# A nanobody loop between helix and strand in a RusA family nuclease

A tryptophan marked one end of the binding site, on a strand close to the target's C-terminus. From there the site ran along that strand and across to a helix bearing two tyrosines and a histidine. The target was a RusA family crossover junction endodeoxyribonuclease from Gammaproteobacteria, possibly a single domain of it, and the binder was a nanobody (VHH). All structures and binding outcomes described here were predicted by computation, and none came from an assay.

Target sequence: RHYISSKGTNYRKQVTDYIKQHNLDVKTTSRIKIVITANPPDKRQRDLDNLPKAVFDSLTHAEFWGDDSQIDDMRIRRGEKVAHGSLDIMIWELKNDS

Starting nanobody: QVQLQESGGGLVQAGGSLRLSCTYSGQSDSELERGWFRQAPGKERETVATIYSDGGGTQYADAVKGRFTISRDNAKDTVYLEMNSLKPEDTAVYYCASALPFPGITLYFNWGQGTQVTVSS

A model of the two together, with the target as the first chain:
């Protein structure tokens, strides 16, 4: 939120630093559900399919998971228009059985 | 691995109050932002309230401002949601989660099983 910046940033490095700082580089083998809500800053048309690639590559590089082949359920949807725009990403590890 | 348990949900009449608790166990990180979220049947899970790691910065969804209060006790790895003046629209499963803010992105993770809140008219 207050990390939104007009400076060029390296998402991979920022994601990696945060994942390692918080000991989340556990390289989970779980199946994964992801829901992405893109809240645009205006009503201009935007491609939704380009948004998750940088995040997924960054999570793989940071060793949060093995890679995006672990995703069993993925939803991407357009949300409400908000000032400055935002991307909300919800991640769950899925259980195989009970 | 962090595990969390929500509690305190239940059935309450409109105008009533509930207090939810979320306790983290395992390798908890007191420097993470925490939040309460809710999901009604057939609807998207939505943010209700978030709180900074030091307890100072709070954010609330417009629908709950003035009625709900988020707080945290880092010594007990617990986050609370005090809900007052409850409305039927507040009926949902409530979840707590951790948040990692990146530039332009907030990643929500470490979800519990949820606690049901039902507000009858």
């Amino acid at each position: 939120r207050h990390y939104i910046s007009s400076k060029g940033t390296n998402y991979r490095k920022q994601v990696t630093d945060y994942i390692k700082q918080h000991n989340l580089d556990v390289k989970t083998t779980s199946r994964i559900k992801i829901v992405i809500t893109a809240n645009p800053p205006d009503k201009r048309q935007r491609d939704l399919d380009n948004l998750p690639k940088a995040v997924f590559d960054s999570l793989t590089h940071a060793e949060f998971w093995g890679d995006d082949s672990q995703i069993d359920d993925m939803r991407i949807r357009r949300g409400e228009k908000v000032a400055h725009g935002s991307l909300d990403i919800m991640i769950w590890e899925l259980k195989n059985d009970s | 691995q962090v595990q969390l348990q929500e509690s305190g949900g239940g059935l309450v009449q409109a105008g009533g109050s509930l207090r939810l608790s979320c306790t983290y166990s395992g390798q908890s990180d007191s420097e993470l932002e925490r939040g309460w979220f809710r999901q009604a049947p057939g609807k998207e899970r939505e943010t209700v309230a978030t709180i900074y790691s030091d307890g100072g910065g709070t954010q609330y969804a417009d629908a709950v401002k003035g009625r709900f209060t988020i707080s945290r006790d880092n010594a007990k790895d617990t986050v609370y949601l005090e809900m007052n003046s409850l409305k039927p629209e507040d009926t949902a499963v409530y979840y707590c989660a951790s948040a990692l803010p990146f530039p332009g992105i907030t990643l929500y993770f470490n979800w519990g099983q949820g606690t049901q809140v039902t507000v009858s008219s």

Residues are numbered sequentially along each chain, not by an antibody scheme. In the starting model, the nanobody's framework residues R45 and W111 lay against the tryptophan, target W92. In CDR3, T106 and Y108 formed backbone hydrogen bonds with target L87, I89 and I91, while L100, F102 and P103 faced the helix. CDR1 reached target H22. Each trial made one or more swaps in the nanobody and was compared with the parent sequence, the most favorable design up to that point.

## The groove and the strand edge

The first trial, L107->E, was computed to be strongly unfavorable. In the parent sequence, this CDR3 leucine rested on target I89 and I91, but the glutamate variant could not be placed reliably on the target. Burying a carboxylate among hydrocarbon side chains strips it of water without supplying a partner, which probably explains the result.

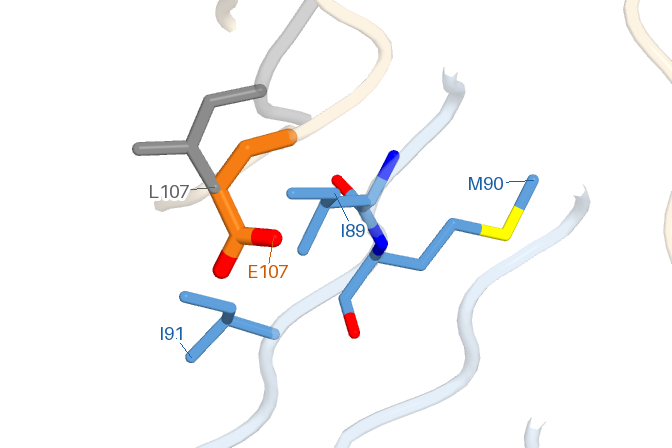
L107->E, laid onto the earlier design's pose near target I89, M90 and I91, with the old side chain gray, the new one orange and target residues blue. The close-ups each come from a single predicted structure, whose polar contacts are dashed; the description keeps to bonds found in a majority of the models.

L107->F performed about as well as the parent sequence in silico. The ring kept target I89 and I91 and reached further, to V55 and L59. The groove apparently had room for a larger nonpolar group, but the added contact brought no clear advantage, and leucine stayed.

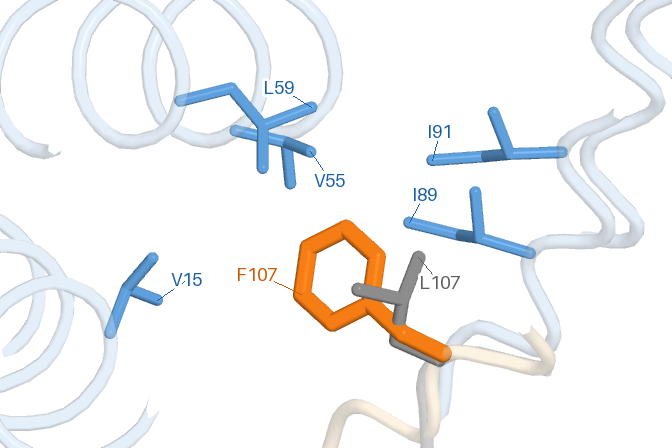
L107->F with target V15, V55, L59, I89 and I91.

The pair L100->F and I105->F outperformed the parent sequence in silico. Nanobody L100 had touched only target H22, whereas F100 also covered Y18 and L24. At position 105, phenylalanine kept target L87 and I89 and exchanged Y11 for V55. Nanobody F109 also gained target F64 and I91, although G104 lost a backbone bond to target L87. Fuller coverage of nonpolar surface was a plausible cause, but neither ring could take sole credit. Both were carried forward.

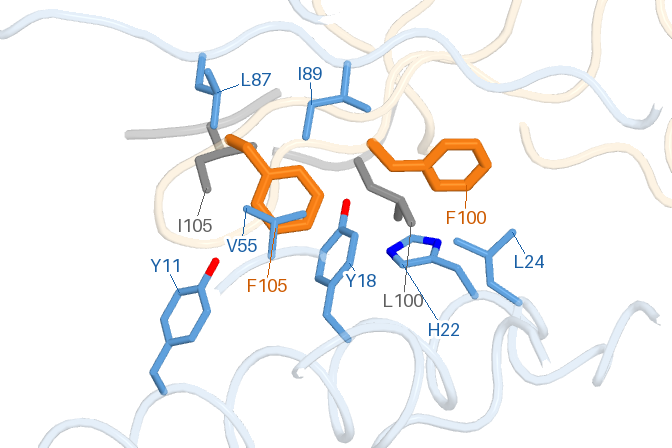
L100->F and I105->F among target Y11, Y18, H22, L24, V55, L87 and I89.

With T106->Y, the computed outcome hardly changed. Both residues bonded to target L87 and I89 through the backbone, an interaction that needs no particular side chain. Threonine was retained.

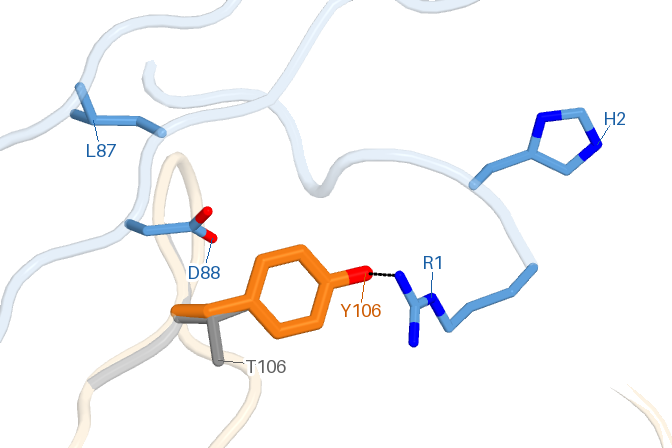
T106->Y near target R1, H2, L87 and D88.

## The helix rim and the CDR3 loop

D29->E, in CDR1, was likewise neutral in silico. The aspartate only grazed target H22 in this parent sequence, and the longer glutamate found no lasting partner. Little seemed to depend on that contact, and the swap was not adopted.

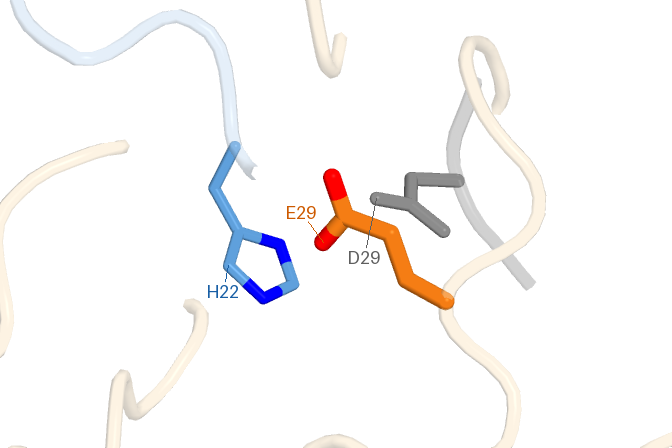
D29->E beside target H22.

The next trial combined P103->I, G104->T and F109->Y and was computed to be about even with the parent sequence. I103 kept target Q14 but lost the proline's contact and backbone hydrogen bond with Y11, which T104 now touched and bonded instead. Y109 preserved the phenylalanine's contacts and added a hydrogen bond to target E93. Gains and losses may have cancelled, and none of the swaps was kept.

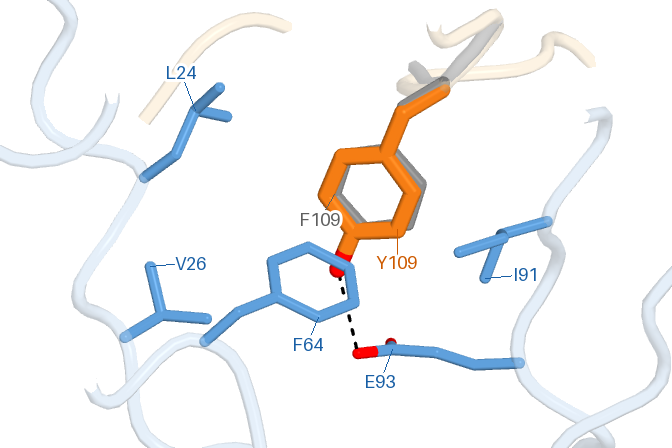
F109->Y with target L24, V26, F64, I91 and E93.

Together, F102->Q, F105->W and Y108->F underperformed by a wide margin in silico. Nanobody F102 had covered target V15, Y18, I19 and L24, but glutamine retained only Y18. W105 met target V15 and Y18 while giving up V55 and I89, perhaps because the indole fitted the groove poorly. F108 kept its backbone bonds but lost the side-chain contacts with target D88 and M90. Any of these changes could have contributed.

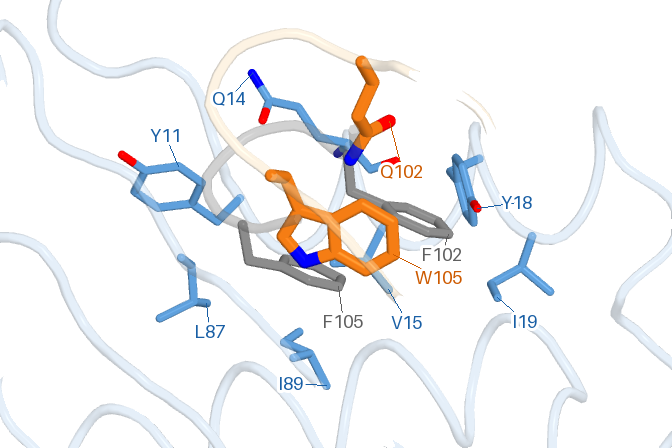
F102->Q and F105->W with target Y11, Q14, V15, Y18, I19, L87 and I89.

L32->T with F109->H was computed to be unfavorable. In CDR1, the shorter threonine no longer reached target H22. H109 still touched target L24 and F64 but lost I91 and E93. Both swaps put a smaller, more polar group in place of a nonpolar one, and their effects could not be separated.

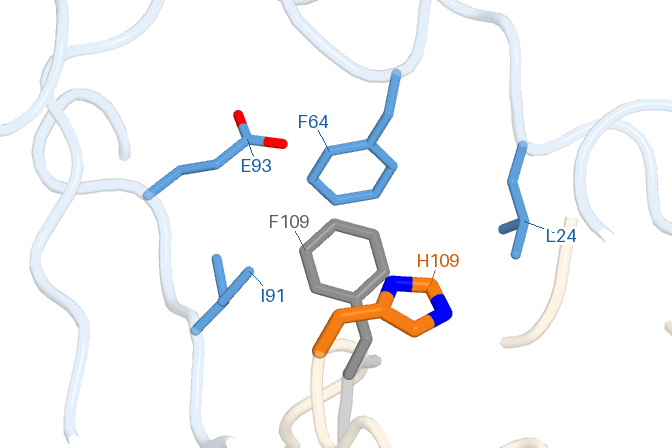
F109->H near target L24, F64, I91 and E93.

P103->L and L107->A, made together, were strongly unfavorable by computation. L103 merely brushed target Y11 and Q14, without the proline's backbone hydrogen bond, and A107 scarcely reached target I89 and I91. The whole nanobody shifted, and its F100 left target H22. Alanine may have left a cavity in the groove, though removing proline could also have loosened the loop.

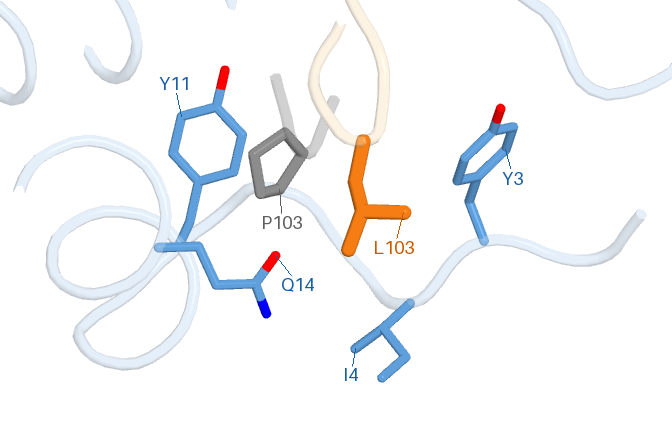
P103->L with target Y3, I4, Y11 and Q14.

T106->L made no appreciable difference in silico and was not retained. The backbone bonds to target L87 and I89 persisted, as they had with tyrosine. Three quite different side chains had now served equally, suggesting that this position contributed mainly its main chain.

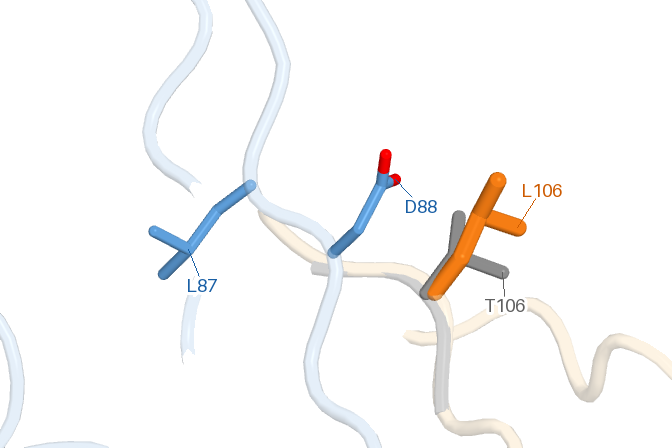
T106->L beside target L87 and D88.

The combination of P103->I and F105->M underperformed in silico. I103 lost target Q14 and kept only a faint contact with Y11, while M105 held target L87 and I89 but not V55. Isoleucine at 103 had already appeared in a neutral trial, which cast suspicion on methionine. That trial, however, included T104, which may have compensated at target Y11.

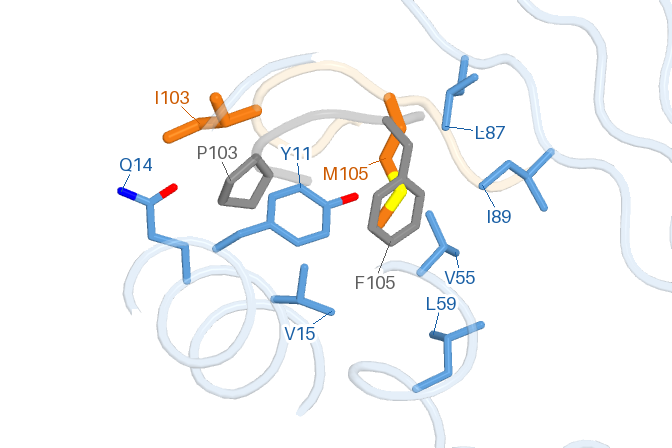
P103->I and F105->M among target Y11, Q14, V15, V55, L59, L87 and I89.

## The base of CDR3 and the strand's outer face

A99->I was computed to be favorable, and the variant became the parent sequence. Neither alanine nor isoleucine made a sustained contact with the target. Elsewhere, nanobody Y108 gained a hydrogen bond to target D88, and framework F37 lost target M90. The branched side chain may have braced the base of CDR3, but the contacts alone did not explain the gain.

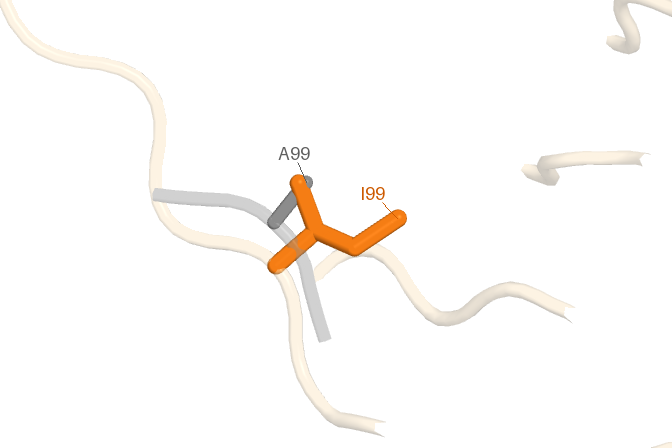
A99->I, with no target residue close enough to be drawn.

F100->I left the computed outcome essentially unchanged. Isoleucine kept target H22 and L24 but lost Y18, so an aromatic ring appeared dispensable here. This hinted that position 105 had mattered more in the earlier double phenylalanine swap, without proving it. F100 remained in place.

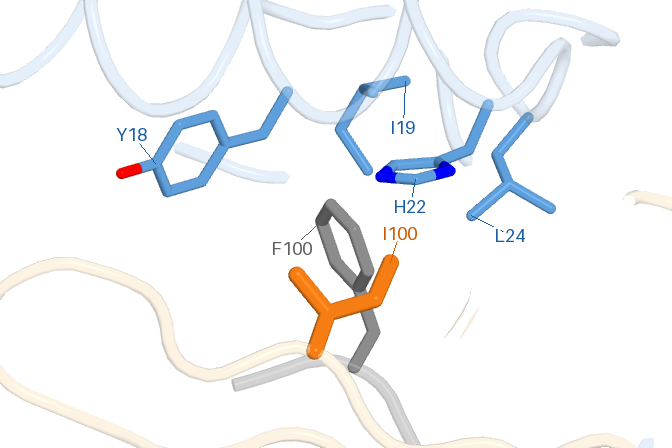
F100->I with target Y18, I19, H22 and L24.

On its own, Y108->Q underperformed severely in silico. Glutamine preserved the backbone bonds to target I89 and I91 and still touched M90, but it lost the tyrosine's packing and hydrogen bond with D88. Nanobody L107 also lost target I89, and a new bond from T106 to target D88 did not make up the difference. Backbone pairing was evidently insufficient here. The broad ring and its hydroxyl probably helped hold this stretch of CDR3 against the strand.

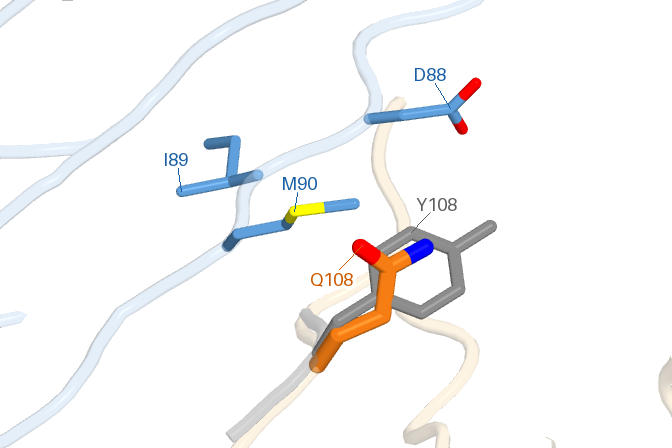
Y108->Q with target D88, I89 and M90.

## The loop tip and the helix face

G104->M was computed to be neither favorable nor unfavorable. Glycine had made only glancing contact with target L87, whereas methionine lay against target Y11. The new contact was not enough to displace the parent sequence.

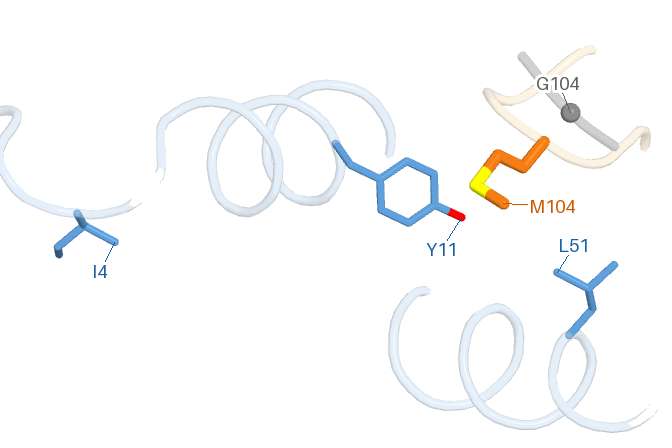
G104->M near target I4, Y11 and L51.

G104->Y also matched the parent sequence in silico, and it too leaned on target Y11. Tolerance of both a flexible chain and a bulky ring suggested open space at the loop tip, where extra contact earned little. Glycine was kept.

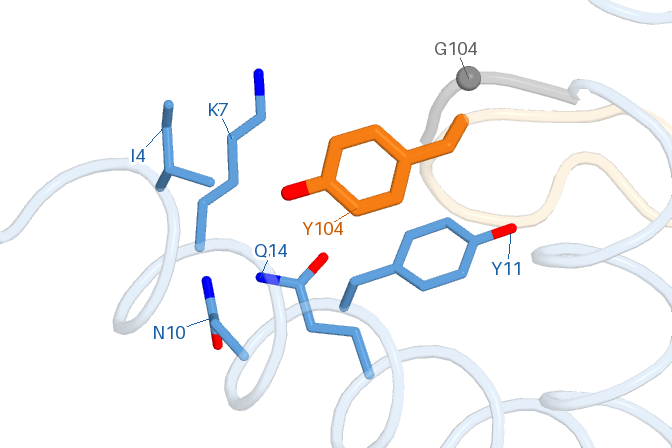
G104->Y with target I4, K7, N10, Y11 and Q14.

The triple swap F105->I, L107->M and Y108->N was computed to be highly unfavorable. The original residues had engaged target Y11, V55 and the strand from L87 to I91, but the variant yielded no dependable binding geometry. Asparagine at 108 was a reasonable suspect, given the result with glutamine, although the simultaneous changes in the groove may have added to the loss.

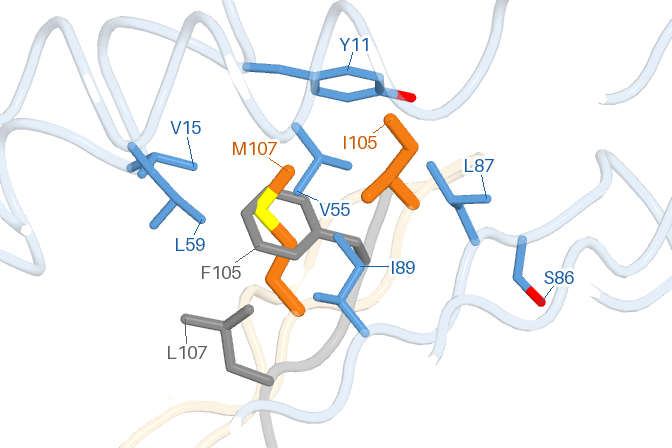
F105->I and L107->M with target Y11, V15, V55, L59, L87 and I89.

S30->D, E33->P and F102->L together outperformed the parent sequence in silico, and all three were carried forward. Neither CDR1 position held a contact with the target before or after. L102 covered target V15, Y18 and I19, just as phenylalanine had. Nanobody P103 gained target V15, L107 gained target L24, and F37 recovered target M90. The smaller leucine may have let the loop settle closer, or proline may have stiffened CDR1, but no variant distinguished these explanations.

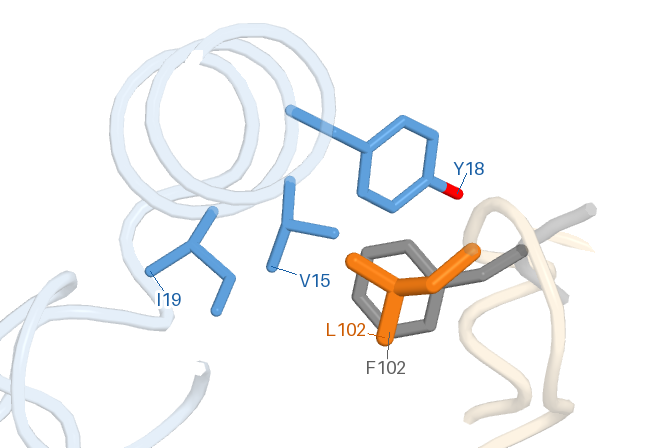
F102->L against target V15, Y18 and I19.

P101->R with L107->F was unfavorable by computation. Proline had rested on target Y18, which arginine only skimmed. F107 retained target I89 but lost L24 and I91, and nanobody F100 lost target H22. Because L107->F alone had been neutral earlier, losing the rigid proline was a plausible cause. The parent sequence had changed since then, however, and might no longer have accommodated the ring.

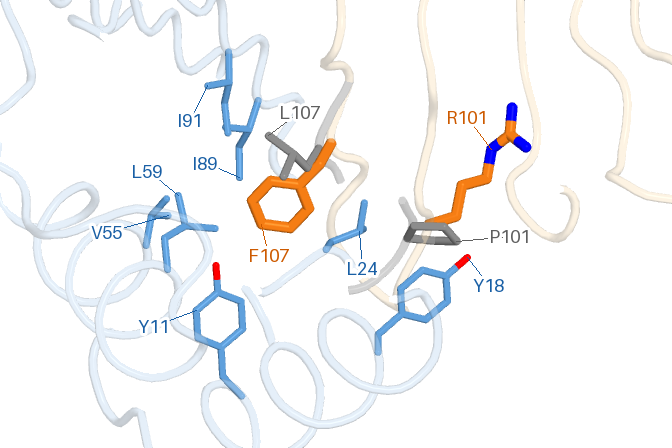
P101->R and L107->F with target Y11, Y18, L24, V55, L59, I89 and I91.

## What the target wants from a binder

The best design carried S30->D, E33->P, A99->I, L100->F, F102->L and I105->F. It far outperformed the starting nanobody in silico, and its interface was predicted with confidence.

Final nanobody: QVQLQESGGGLVQAGGSLRLSCTYSGQSDDELPRGWFRQAPGKERETVATIYSDGGGTQYADAVKGRFTISRDNAKDTVYLEMNSLKPEDTAVYYCASIFPLPGFTLYFNWGQGTQVTVSS

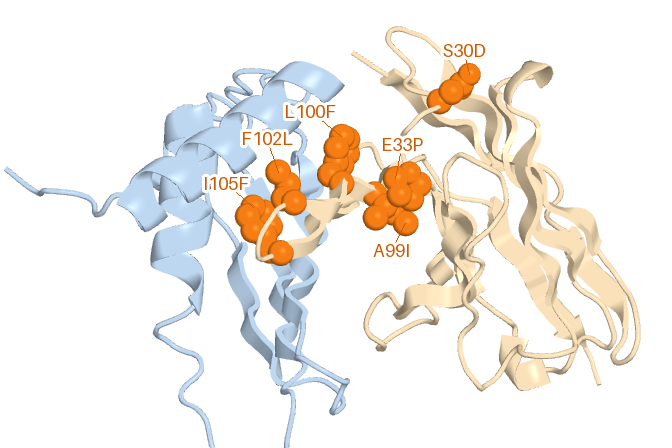
The whole final complex, with the target pale blue, the nanobody pale orange and the side chains that differ from the start as orange spheres.

The predictions favored a CDR3 that paired its backbone with the target strand at L87, I89 and I91 and filled the adjacent groove with nonpolar side chains. In the nanobody, that meant phenylalanine at 105, reaching target V55 and L59, leucine at 107, and an aromatic ring at 109 over target L24, F64 and I91. Position 108 favored tyrosine, which covered target M90 and bonded to D88. Along the helix, the favored arrangement had hydrophobic residues at nanobody positions 100 and 102, with prolines at 101 and 103.

Around this core, nanobody D29 and L32 met target H22, and the framework set F37, R45 and W111 against target M90 and W92. Nanobody E44 formed a salt bridge with target R75. These framework positions were never varied, so their importance remained untested. Isoleucine at 99 helped without touching the target, while positions 104 and 106 accepted varied side chains with no predicted gain.

The clearest changes to avoid were a negative charge at 107 and glutamine in place of the tyrosine at 108. Combined swaps argued more tentatively against alanine at 107, polar residues at 102, histidine at 109, tryptophan or methionine at 105, and arginine at 101. Extra contacts alone did not reliably improve predicted binding, and the favored design kept the strand pairing with close nonpolar packing beside it.